# Tuning a nanobody against a Bacillaceae nucleotide excision repair endonuclease

A lysine on one of the target's helices stood out at this site, because the starting nanobody met it with framework, CDR2 and CDR3 residues at once. The target was a nucleotide excision repair endonuclease from Bacillaceae, possibly just one domain of it, and the binder was a 120-residue VHH.

Target sequence: MIKIVIPKTDVFILKQKQLGDISEPKLSSIYGFTDYRKIPRDVAGIYMFFNKNGELLYCGQTVKLRQRIRSHFNGTTVINFNLDEVYKIAVFFVPDALDREIYESYIINKLEAKYNIDKVFFRKVEPLPNSNNHN

Starting nanobody: EVQLVESGGGLVQAGGSLRLSCAASGFTEPIDSTTWYRQAPGKEREWVAAIFSNGLTNYADSVKGRFTISRDNSKNTVYLQMNSLKPEDTAVYYCNVENHIDIFERNEYWGQGTQVTVSS

In silico complex, binder last:
């Protein structure tokens, strides 16, 4: 595998327990993520969902980071794992579309994302329900 | 040693203005983001505004158009200009600074807070 330098993040968001990690601000009602709105509107980039053990659950790229993450947690996208597993959301800003595709594919495979279906080359993938079953 | 000092809070009548400052010292690496939070009595702390190292700014809907976040790199200080203040803006305002290391880790620092009280 070629080596690509993965940038440091621009935004980190940790899950705050609903009943009170009193050492952290309680900022959000959605799945315990305190303030996904720190991510600016209409900014393109890479987002990563990690579990409490630091394992990559899911990696995506989008032209609208905040809107896409909100859509996942509001249930308006198709996602095949329990979002309660997500402990950390990390993003970095990438305005170039080709760079986003390269980073996404690299991160998925380098960090062995557990639940990605597309662009996975390190394991066999199962198709989503009602999705087109090929590739 | 890293230090964050907030200042500029006080008592102001509704419709007035205040300018908060967050002065940072002791950082050996560039600051990646500075964020203002506020907490009213009996309420959860809420995000207010952020400024990133690339110059992007971001605001909570409740303050957008009234508050402006800005940075003076020569003084390593971030400002929050608060105009058209409302009694609902009454809170302790906290400065939060982040230095990101990689995709796994970041450092986070908090100030002690500065009180803003808006009387009707």
């Amino acid at each position: 595998m070629i080596k690509i330098v993965i940038p440091k993040t621009d935004v980190f968001i940790l899950k705050q327990k609903q009943l009170g990690d009193i050492s952290e601000p309680k900022l959000s009602s959605i799945y315990g993520f305190t303030d996904y709105r720190k991510i600016p509107r209409d900014v393109a980039g890479i987002y990563m969902f990690f579990n409490k053990n630091g394992e990559l659950l899911y990696c995506g790229q989008t032209v609208k980071l905040r809107q896409r993450i909100r859509s996942h947690f509001n249930g308006t996208t198709v996602i095949n794992f329990n979002l309660d597993e997500v402990y950390k959301i990390a993003v970095f800003f990438v305005p170039d579309a080709l760079d986003r595709e390269i980073y996404e594919s690299y991160i998925i495979n380098k960090l062995e994302a557990k639940y990605n279906i597309d662009k996975v080359f390190f394991r066999k993938v199962e198709p989503l329900p009602n999705s087109n079953n090929h590739n | 040693e890293v230090q964050l000092v907030e200042s500029g809070g006080g008592l102001v009548q509704a419709g007035g203005s205040l300018r908060l400052s967050c002065a940072a010292s002791g950082f050996t690496e560039p600051i990646d983001s500075t964020t203002w939070y506020r907490q009213a009595p009996g309420k959860e702390r809420e995000w207010v505004a952020a400024i990133f190292s690339n110059g992007l700014t971001n605001y909570a809907d409740s303050v957008k158009g009234r508050f402006t976040i800005s940075r003076d790199n020569s003084k390593n200080t971030v400002y929050l200009q608060m105009n058209s203040l409302k009694p609902e803006d009454t809170a302790v305002y906290y400065c939060n600074v982040e230095n990101h290391i990689d995709i796994f880790e970041r450092n986070e620092y908090w100030g002690q807070g500065t009180q803003v009280t808006v009387s009707s």

Numbering runs sequentially along each chain and follows no antibody scheme. All the structures and outcomes here came from modelling, and none was checked in the lab.

That lysine, target Lys38, began with a hydrogen bond to binder Tyr37 and a salt bridge to binder Glu98. Nearby, the nanobody's CDR2 covered target Val11, Pro40, Val43 and Phe93, while the tip of CDR3 reached target Ile6, Met48, Phe50 and Leu111. Each step was made on the best design so far, called the reference, and compared with it.

## 1. Glu98Ser and Phe104Glu

Changing CDR3 with Glu98Ser and Phe104Glu put the design far behind in the prediction. Binder Glu98 had paired with target Lys38, and binder Phe104 had rested against target Phe50 and Leu111 while making a backbone hydrogen bond to target Lys88. The variant could not be placed reliably on the target. Removing a salt bridge and putting a charge against a hydrophobic patch could each have been costly, and this step did not separate them. Neither change was kept.

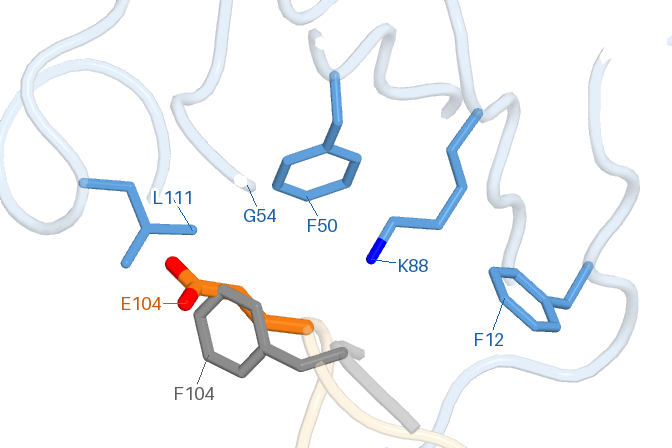
Binder Phe104Glu near target Phe50, Lys88 and Leu111, with the old side chain in gray, the new one in orange and target residues in blue. These views use one predicted model apiece and draw its polar contacts as dashes; the text follows the consensus of the predictions, so the two can differ.

## 2. Asn58Ser and Glu105Thr

With Asn58Ser in CDR2 and Glu105Thr in CDR3, the design came out ahead in the prediction. Binder Asn58 had hydrogen-bonded to the backbone of target Arg37 and Lys38 and touched target Pro40. Serine kept only the bond to Lys38 and now lay against that residue. Binder Phe52 also gained contact with target Lys38, and binder Leu56 with target Pro40, so the shorter side chain may have let CDR2 settle closer.

Binder position 105 only grazed target Phe12, before and after. The contacts pointed toward the serine, but neither change was tested alone. Both entered the reference.

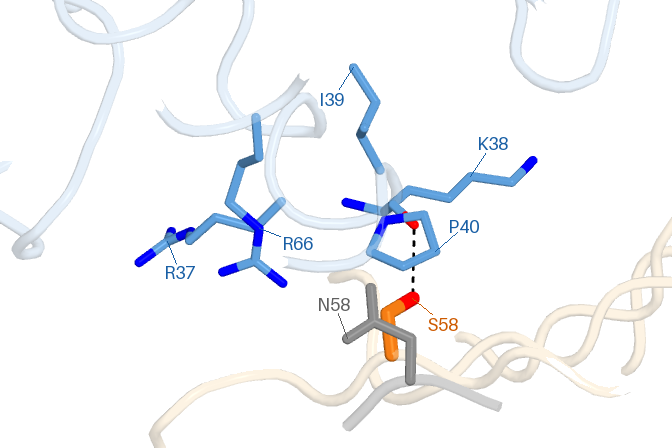
Binder Asn58Ser beside target Arg37, Lys38, Pro40 and Arg66.

## 3. Ile101Pro

Ile101Pro, in CDR3, came out ahead in the prediction. Both isoleucine and proline merely brushed target Lys8, so direct contact offered little explanation.

The differences lay elsewhere. Binder Ile103 gained a backbone hydrogen bond to target Thr9, and binder Asn54 reached target Phe93, while binder His100 gave up some of its interactions with target Lys8 and Thr9. Proline restricts the backbone and may have favored a loop shape that suited this edge of the target. It was carried forward.

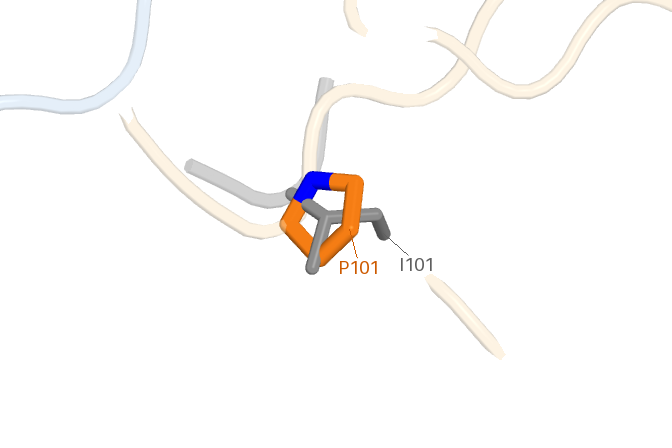
Binder Ile101Pro, with no target residue close enough to be drawn.

## 4. Asp32Phe

The CDR1 change Asp32Phe left the design far behind in the prediction. Binder Asp32 had formed a salt bridge with target Lys8. The phenylalanine lay against target Lys8 and Thr9 but could not pair with the charge. Binder His100 picked up contacts with target Thr9 and Asp10, and binder Arg106 came close to the like charge of target Lys38.

A bulky hydrophobic ring may have suited this polar loop poorly, or shifted the neighboring CDR3 unfavorably. The reference kept Asp32.

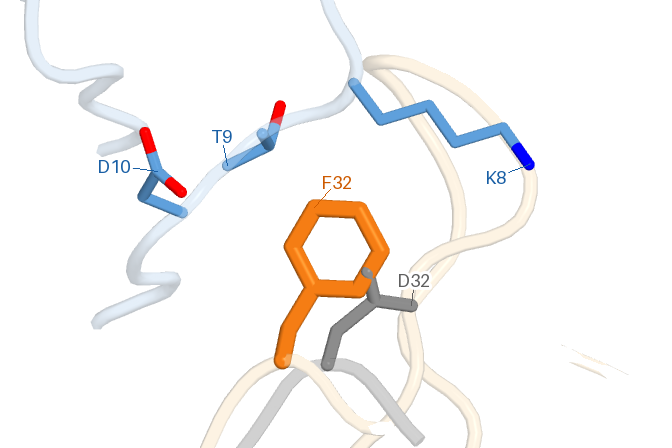
Binder Asp32Phe next to target Lys8, Thr9 and Asp10.

## 5. Asp32Trp and Pro101Leu

Combining Asp32Trp in CDR1 with Pro101Leu in CDR3 sent the design far behind in the prediction. Binder Asp32 had been paired with target Lys8, which binder Pro101 only skimmed, and the model found no convincing arrangement for the new complex. The result fitted a dislike of aromatic bulk at position 32, but the helpful proline had gone too, so the blame could not be assigned. Both changes were dropped.

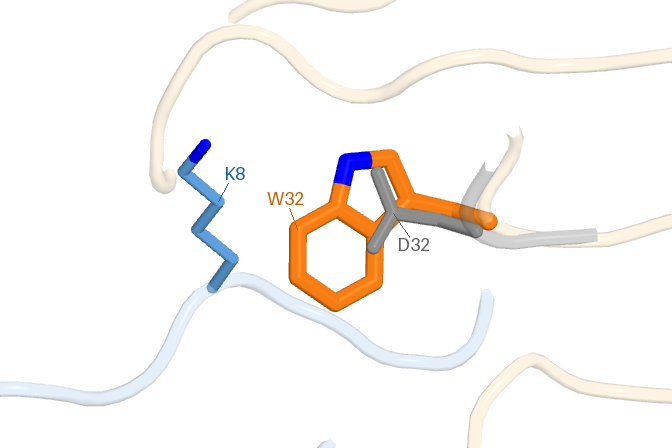
Binder Asp32Trp beside target Lys8.

## 6. Asp102Trp and Arg106Tyr

The CDR3 pair Asp102Trp and Arg106Tyr came out far behind in the prediction. Binder Asp102 had been in marginal contact with target Lys8 and Thr9, and tryptophan was equally marginal against target Thr9 and Phe12. Tyrosine at binder position 106 lay on target Phe12 and Leu14, as arginine had.

The added rings thus found little new to hold, and binder Phe104 lost contact with target Leu111. These small shifts did not readily explain so large a drop. The reference was unchanged.

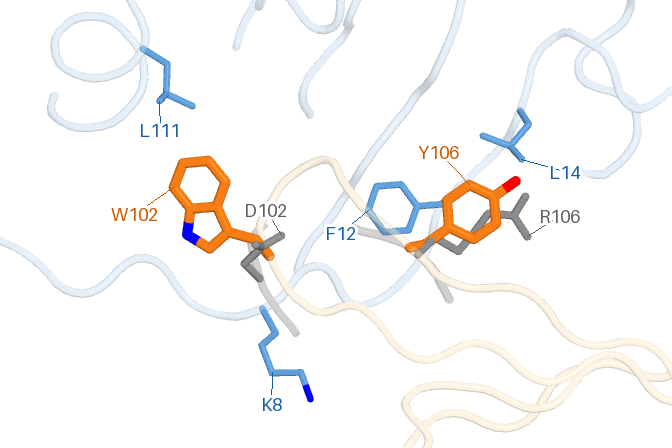
Binder Arg106Tyr and Asp102Trp with target Lys8, Phe12, Leu14 and Leu111.

## 7. Asn54Asp

On its own, Asn54Asp in CDR2 put the design far behind in the prediction. Binder Asn54 had sat against target Phe93, and with aspartate the binder's position became uncertain. The two side chains are almost the same size, which made charge the likely cause. A carboxylate is costly to shield from water, and a phenyl ring offers little in return. Asn54 stayed.

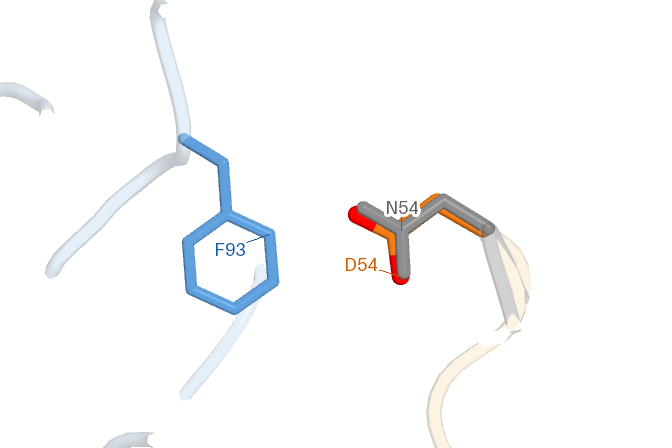
Binder Asn54Asp near target Phe93, with the variant laid onto the earlier design's pose.

## 8. Ser33Glu and Ile103Tyr

Ser33Glu in CDR1, together with Ile103Tyr in CDR3, came out ahead in the prediction. Binder Ser33 had made no consistent contact, whereas the longer, acidic glutamate reached target Lys38 and formed a salt bridge. Binder Tyr103 kept isoleucine's contacts with target Ile6 and Met48 and its backbone hydrogen bond to target Thr9. Its ring also extended to target Phe50 and Leu111, while binder Phe104 let go of the latter.

In the framework, binder Tyr37 met target Leu27, and binder Glu44 formed a salt bridge with target Lys26. Better charge pairing and fuller hydrophobic coverage were both plausible causes of the gain. The two changes joined the reference together.

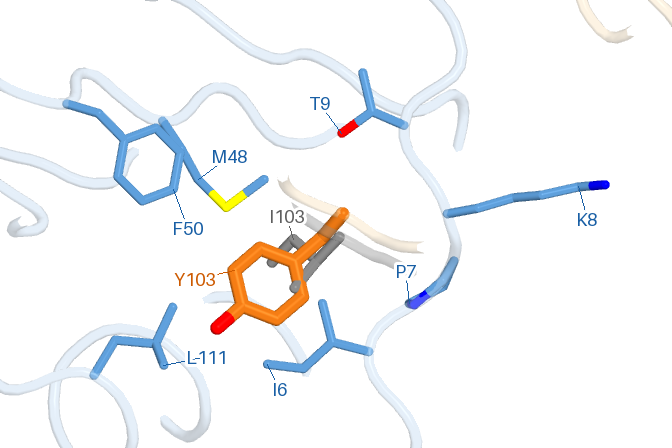
Binder Ile103Tyr among target Ile6, Thr9, Met48, Phe50 and Leu111.

## 9. Asp32Ser

Asp32Ser, in CDR1, came out about level with the reference in the prediction. The salt bridge to target Lys8 disappeared, and the serine only grazed target Asp10. Binder Glu33 gained a hydrogen bond to the backbone of target Phe12, and binder Thr35 gained one to target Lys38. The framework contacts of binder Tyr37 and Glu44 with target Leu27 and Lys26 were lost.

The Lys8 salt bridge therefore looked dispensable in this design, perhaps because the new bonds compensated. With no clear gain, Asp32 remained.

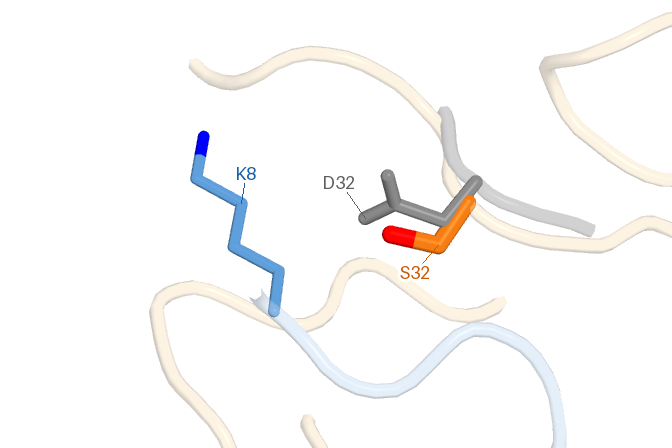
Binder Asp32Ser beside target Lys8.

## 10. Phe52Leu and Glu98Asp

The design with Phe52Leu in CDR2 and Glu98Asp in CDR3 fell far behind in the prediction. Binder Phe52 had spanned target Val11, Lys38, Pro40 and Phe93, while binder Glu98 by now made only glancing contact with target Phe12 and Lys38. No dependable binding geometry emerged for the variant. Leucine may have been too small to replace the central ring, although the shortened acid could also have been responsible. Neither change was retained.

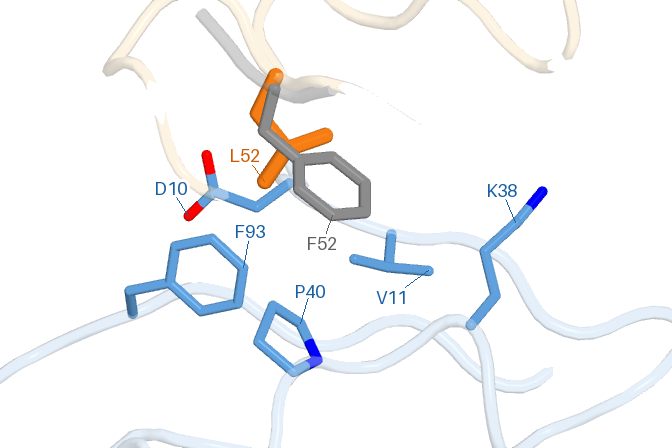
Binder Phe52Leu among target Val11, Lys38, Pro40 and Phe93, with the variant laid onto the earlier design's pose.

## 11. Ser58Phe

Ser58Phe, in CDR2, came out far behind in the prediction. Binder Ser58 had nestled against target Lys38 and hydrogen-bonded to its backbone. With phenylalanine there, the model could not settle on a complex. The ring had no group to make that bond and was probably too large for the space. Serine was kept.

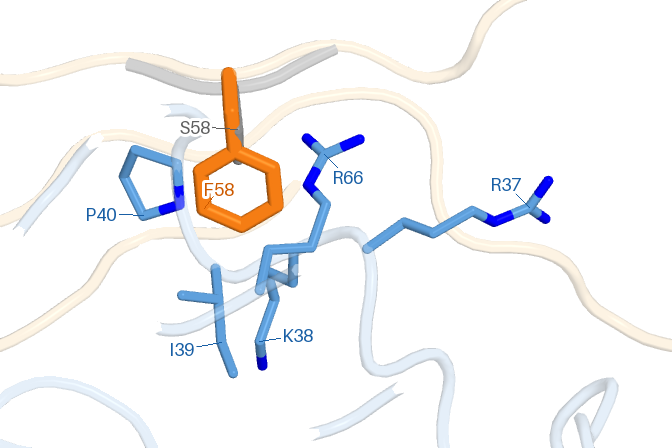
Binder Ser58Phe near target Arg37, Lys38, Pro40 and Arg66, with the variant laid onto the earlier design's pose.

## 12. Tyr103Asn and Arg106Tyr

Making Tyr103Asn and Arg106Tyr in CDR3 left the design far behind in the prediction. Binder Tyr103 had covered target Ile6, Met48, Phe50 and Leu111, and binder Arg106 had lain along target Phe12 and Leu14. The variant had no trustworthy placement.

A small polar asparagine would probably have left the hydrophobic patch poorly filled. However, Arg106Tyr had also been part of the drop in step 6, so either change might have mattered. Both were discarded.

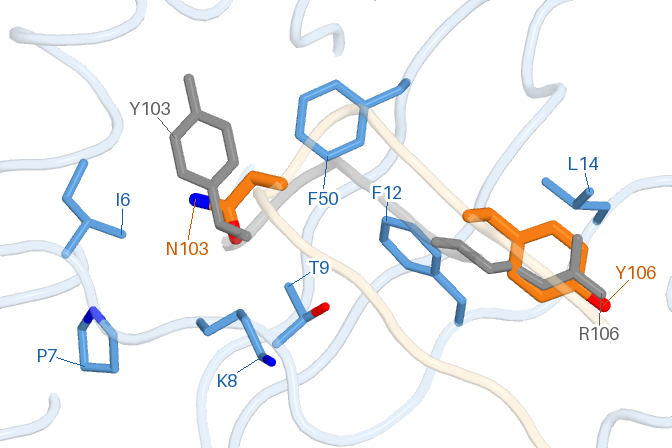
Binder Tyr103Asn and Arg106Tyr with target Ile6, Phe12, Leu14 and Phe50.

## 13. Ser58Ala

With Ser58Ala in CDR2, the design came out far behind in the prediction. Alanine still touched target Lys38 but lost the hydrogen bond to its backbone. The framework contacts with target Lys26 and Leu27 also vanished, though that had happened at no net cost in step 9.

The missing hydroxyl was thus the likelier cause. Taken with the asparagine and phenylalanine results, this suggested that binder position 58 needed both small size and hydrogen bonding. Ser58 stayed in the reference.

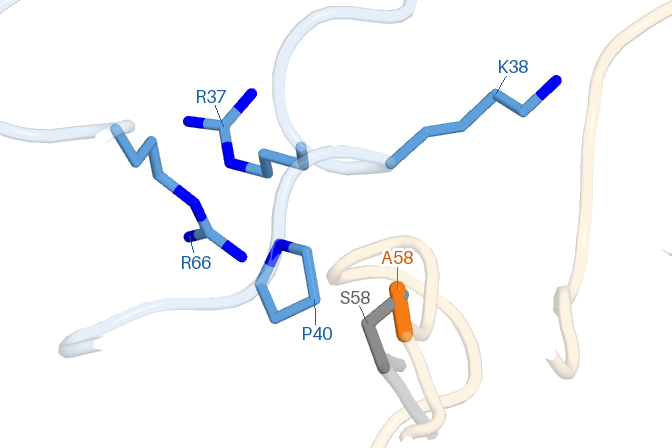
Binder Ser58Ala beside target Arg37, Lys38, Pro40 and Arg66.

## 14. Glu98Asp and Asp102Glu

Swapping the CDR3 acids, Glu98Asp and Asp102Glu, put the design far behind in the prediction. Binder Glu98 had only skimmed target Phe12 and Lys38, and binder Asp102 had bonded to target Thr9 backbone to backbone. The variant's docking was too uncertain to interpret.

Charge was preserved, and the old contacts did not explain the result. Side-chain length may have mattered to the loop's shape. Glu98Asp was shared with step 10 but had not been isolated, and neither swap was kept.

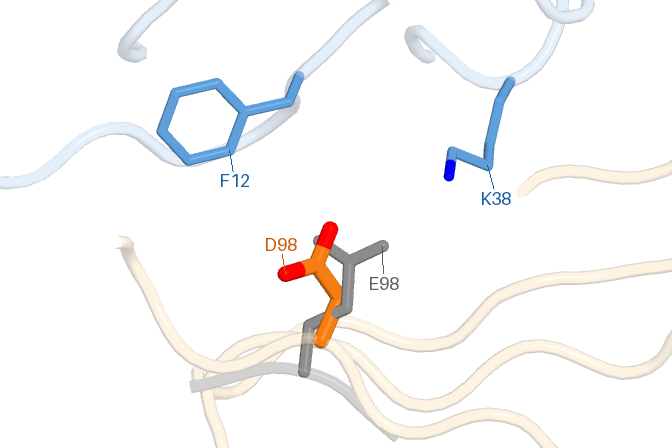
Binder Glu98Asp near target Phe12 and Lys38, with the variant laid onto the earlier design's pose.

## 15. Asp32Asn

The prediction placed Asp32Asn, in CDR1, roughly even with the reference. Asparagine gave up the salt bridge and made only light contact with target Lys8, Thr9 and Asp10. The framework contacts with target Lys26 and Leu27 dropped away again.

Like serine, it suggested that a small polar residue was enough here. The trouble with phenylalanine, although seen on an earlier reference, probably owed more to bulk or hydrophobicity than to lost charge. Asp32 was retained.

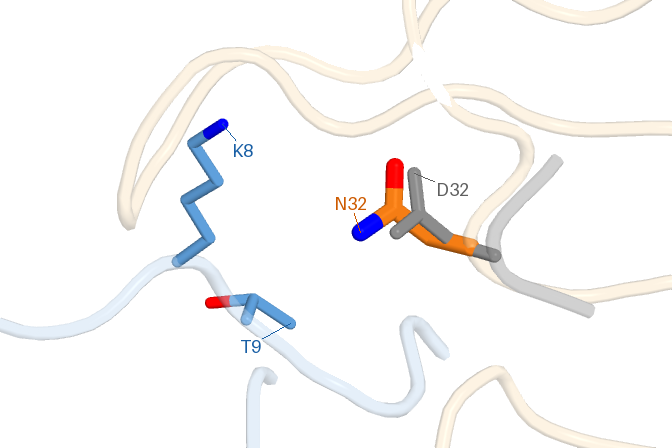
Binder Asp32Asn next to target Lys8 and Thr9.

## The resulting design and the target's preferences

The best design overall came from step 8 and carried Ser33Glu, Asn58Ser, Ile101Pro, Ile103Tyr and Glu105Thr. It came out far ahead of the starting nanobody in the prediction, with a confidently modelled interface.

Final nanobody: EVQLVESGGGLVQAGGSLRLSCAASGFTEPIDETTWYRQAPGKEREWVAAIFSNGLTSYADSVKGRFTISRDNSKNTVYLQMNSLKPEDTAVYYCNVENHPDYFTRNEYWGQGTQVTVSS

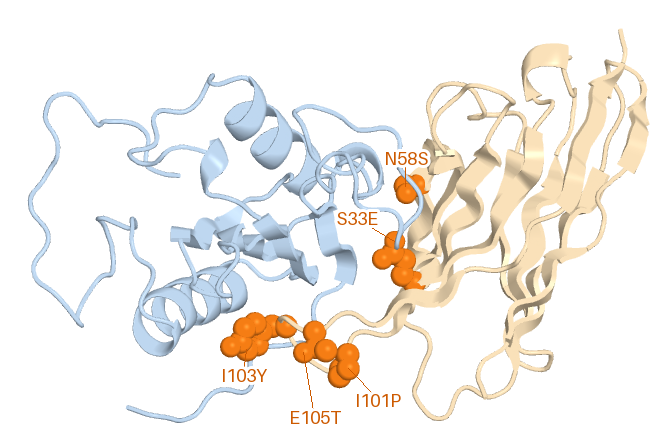
The whole final complex, with the target in pale blue, the binder in pale orange and the side chains that differ from the start as orange spheres.

Around target Lys38, the predictions favored a small hydrogen-bonding serine at binder position 58 and an acid at 33, with binder Trp47 and Phe52 lying alongside. The neighboring surface of target Val11, Pro40, Val43 and Phe93 suited the hydrophobic binder residues Phe52 and Leu56, with a neutral Asn54 at the edge.

The patch of target Ile6, Met48, Phe50 and Leu111 was best served by aromatic residues at binder positions 103 and 104, and proline at 101 appeared to help CDR3 align with the backbone of target Thr9. Of the retained changes, only that proline was tested alone. Binder position 32 accepted aspartate, serine or asparagine, and the framework contacts with target Lys26 and Leu27 appeared optional.

The predictions argued most directly against phenylalanine at binder position 32, a negative charge at 54, and either a bulky ring or a missing hydroxyl at 58. On the weaker evidence of paired changes, they also favored keeping Glu98, Asp102 and Arg106, and avoiding smaller or charged replacements for the rings at 52, 103 and 104.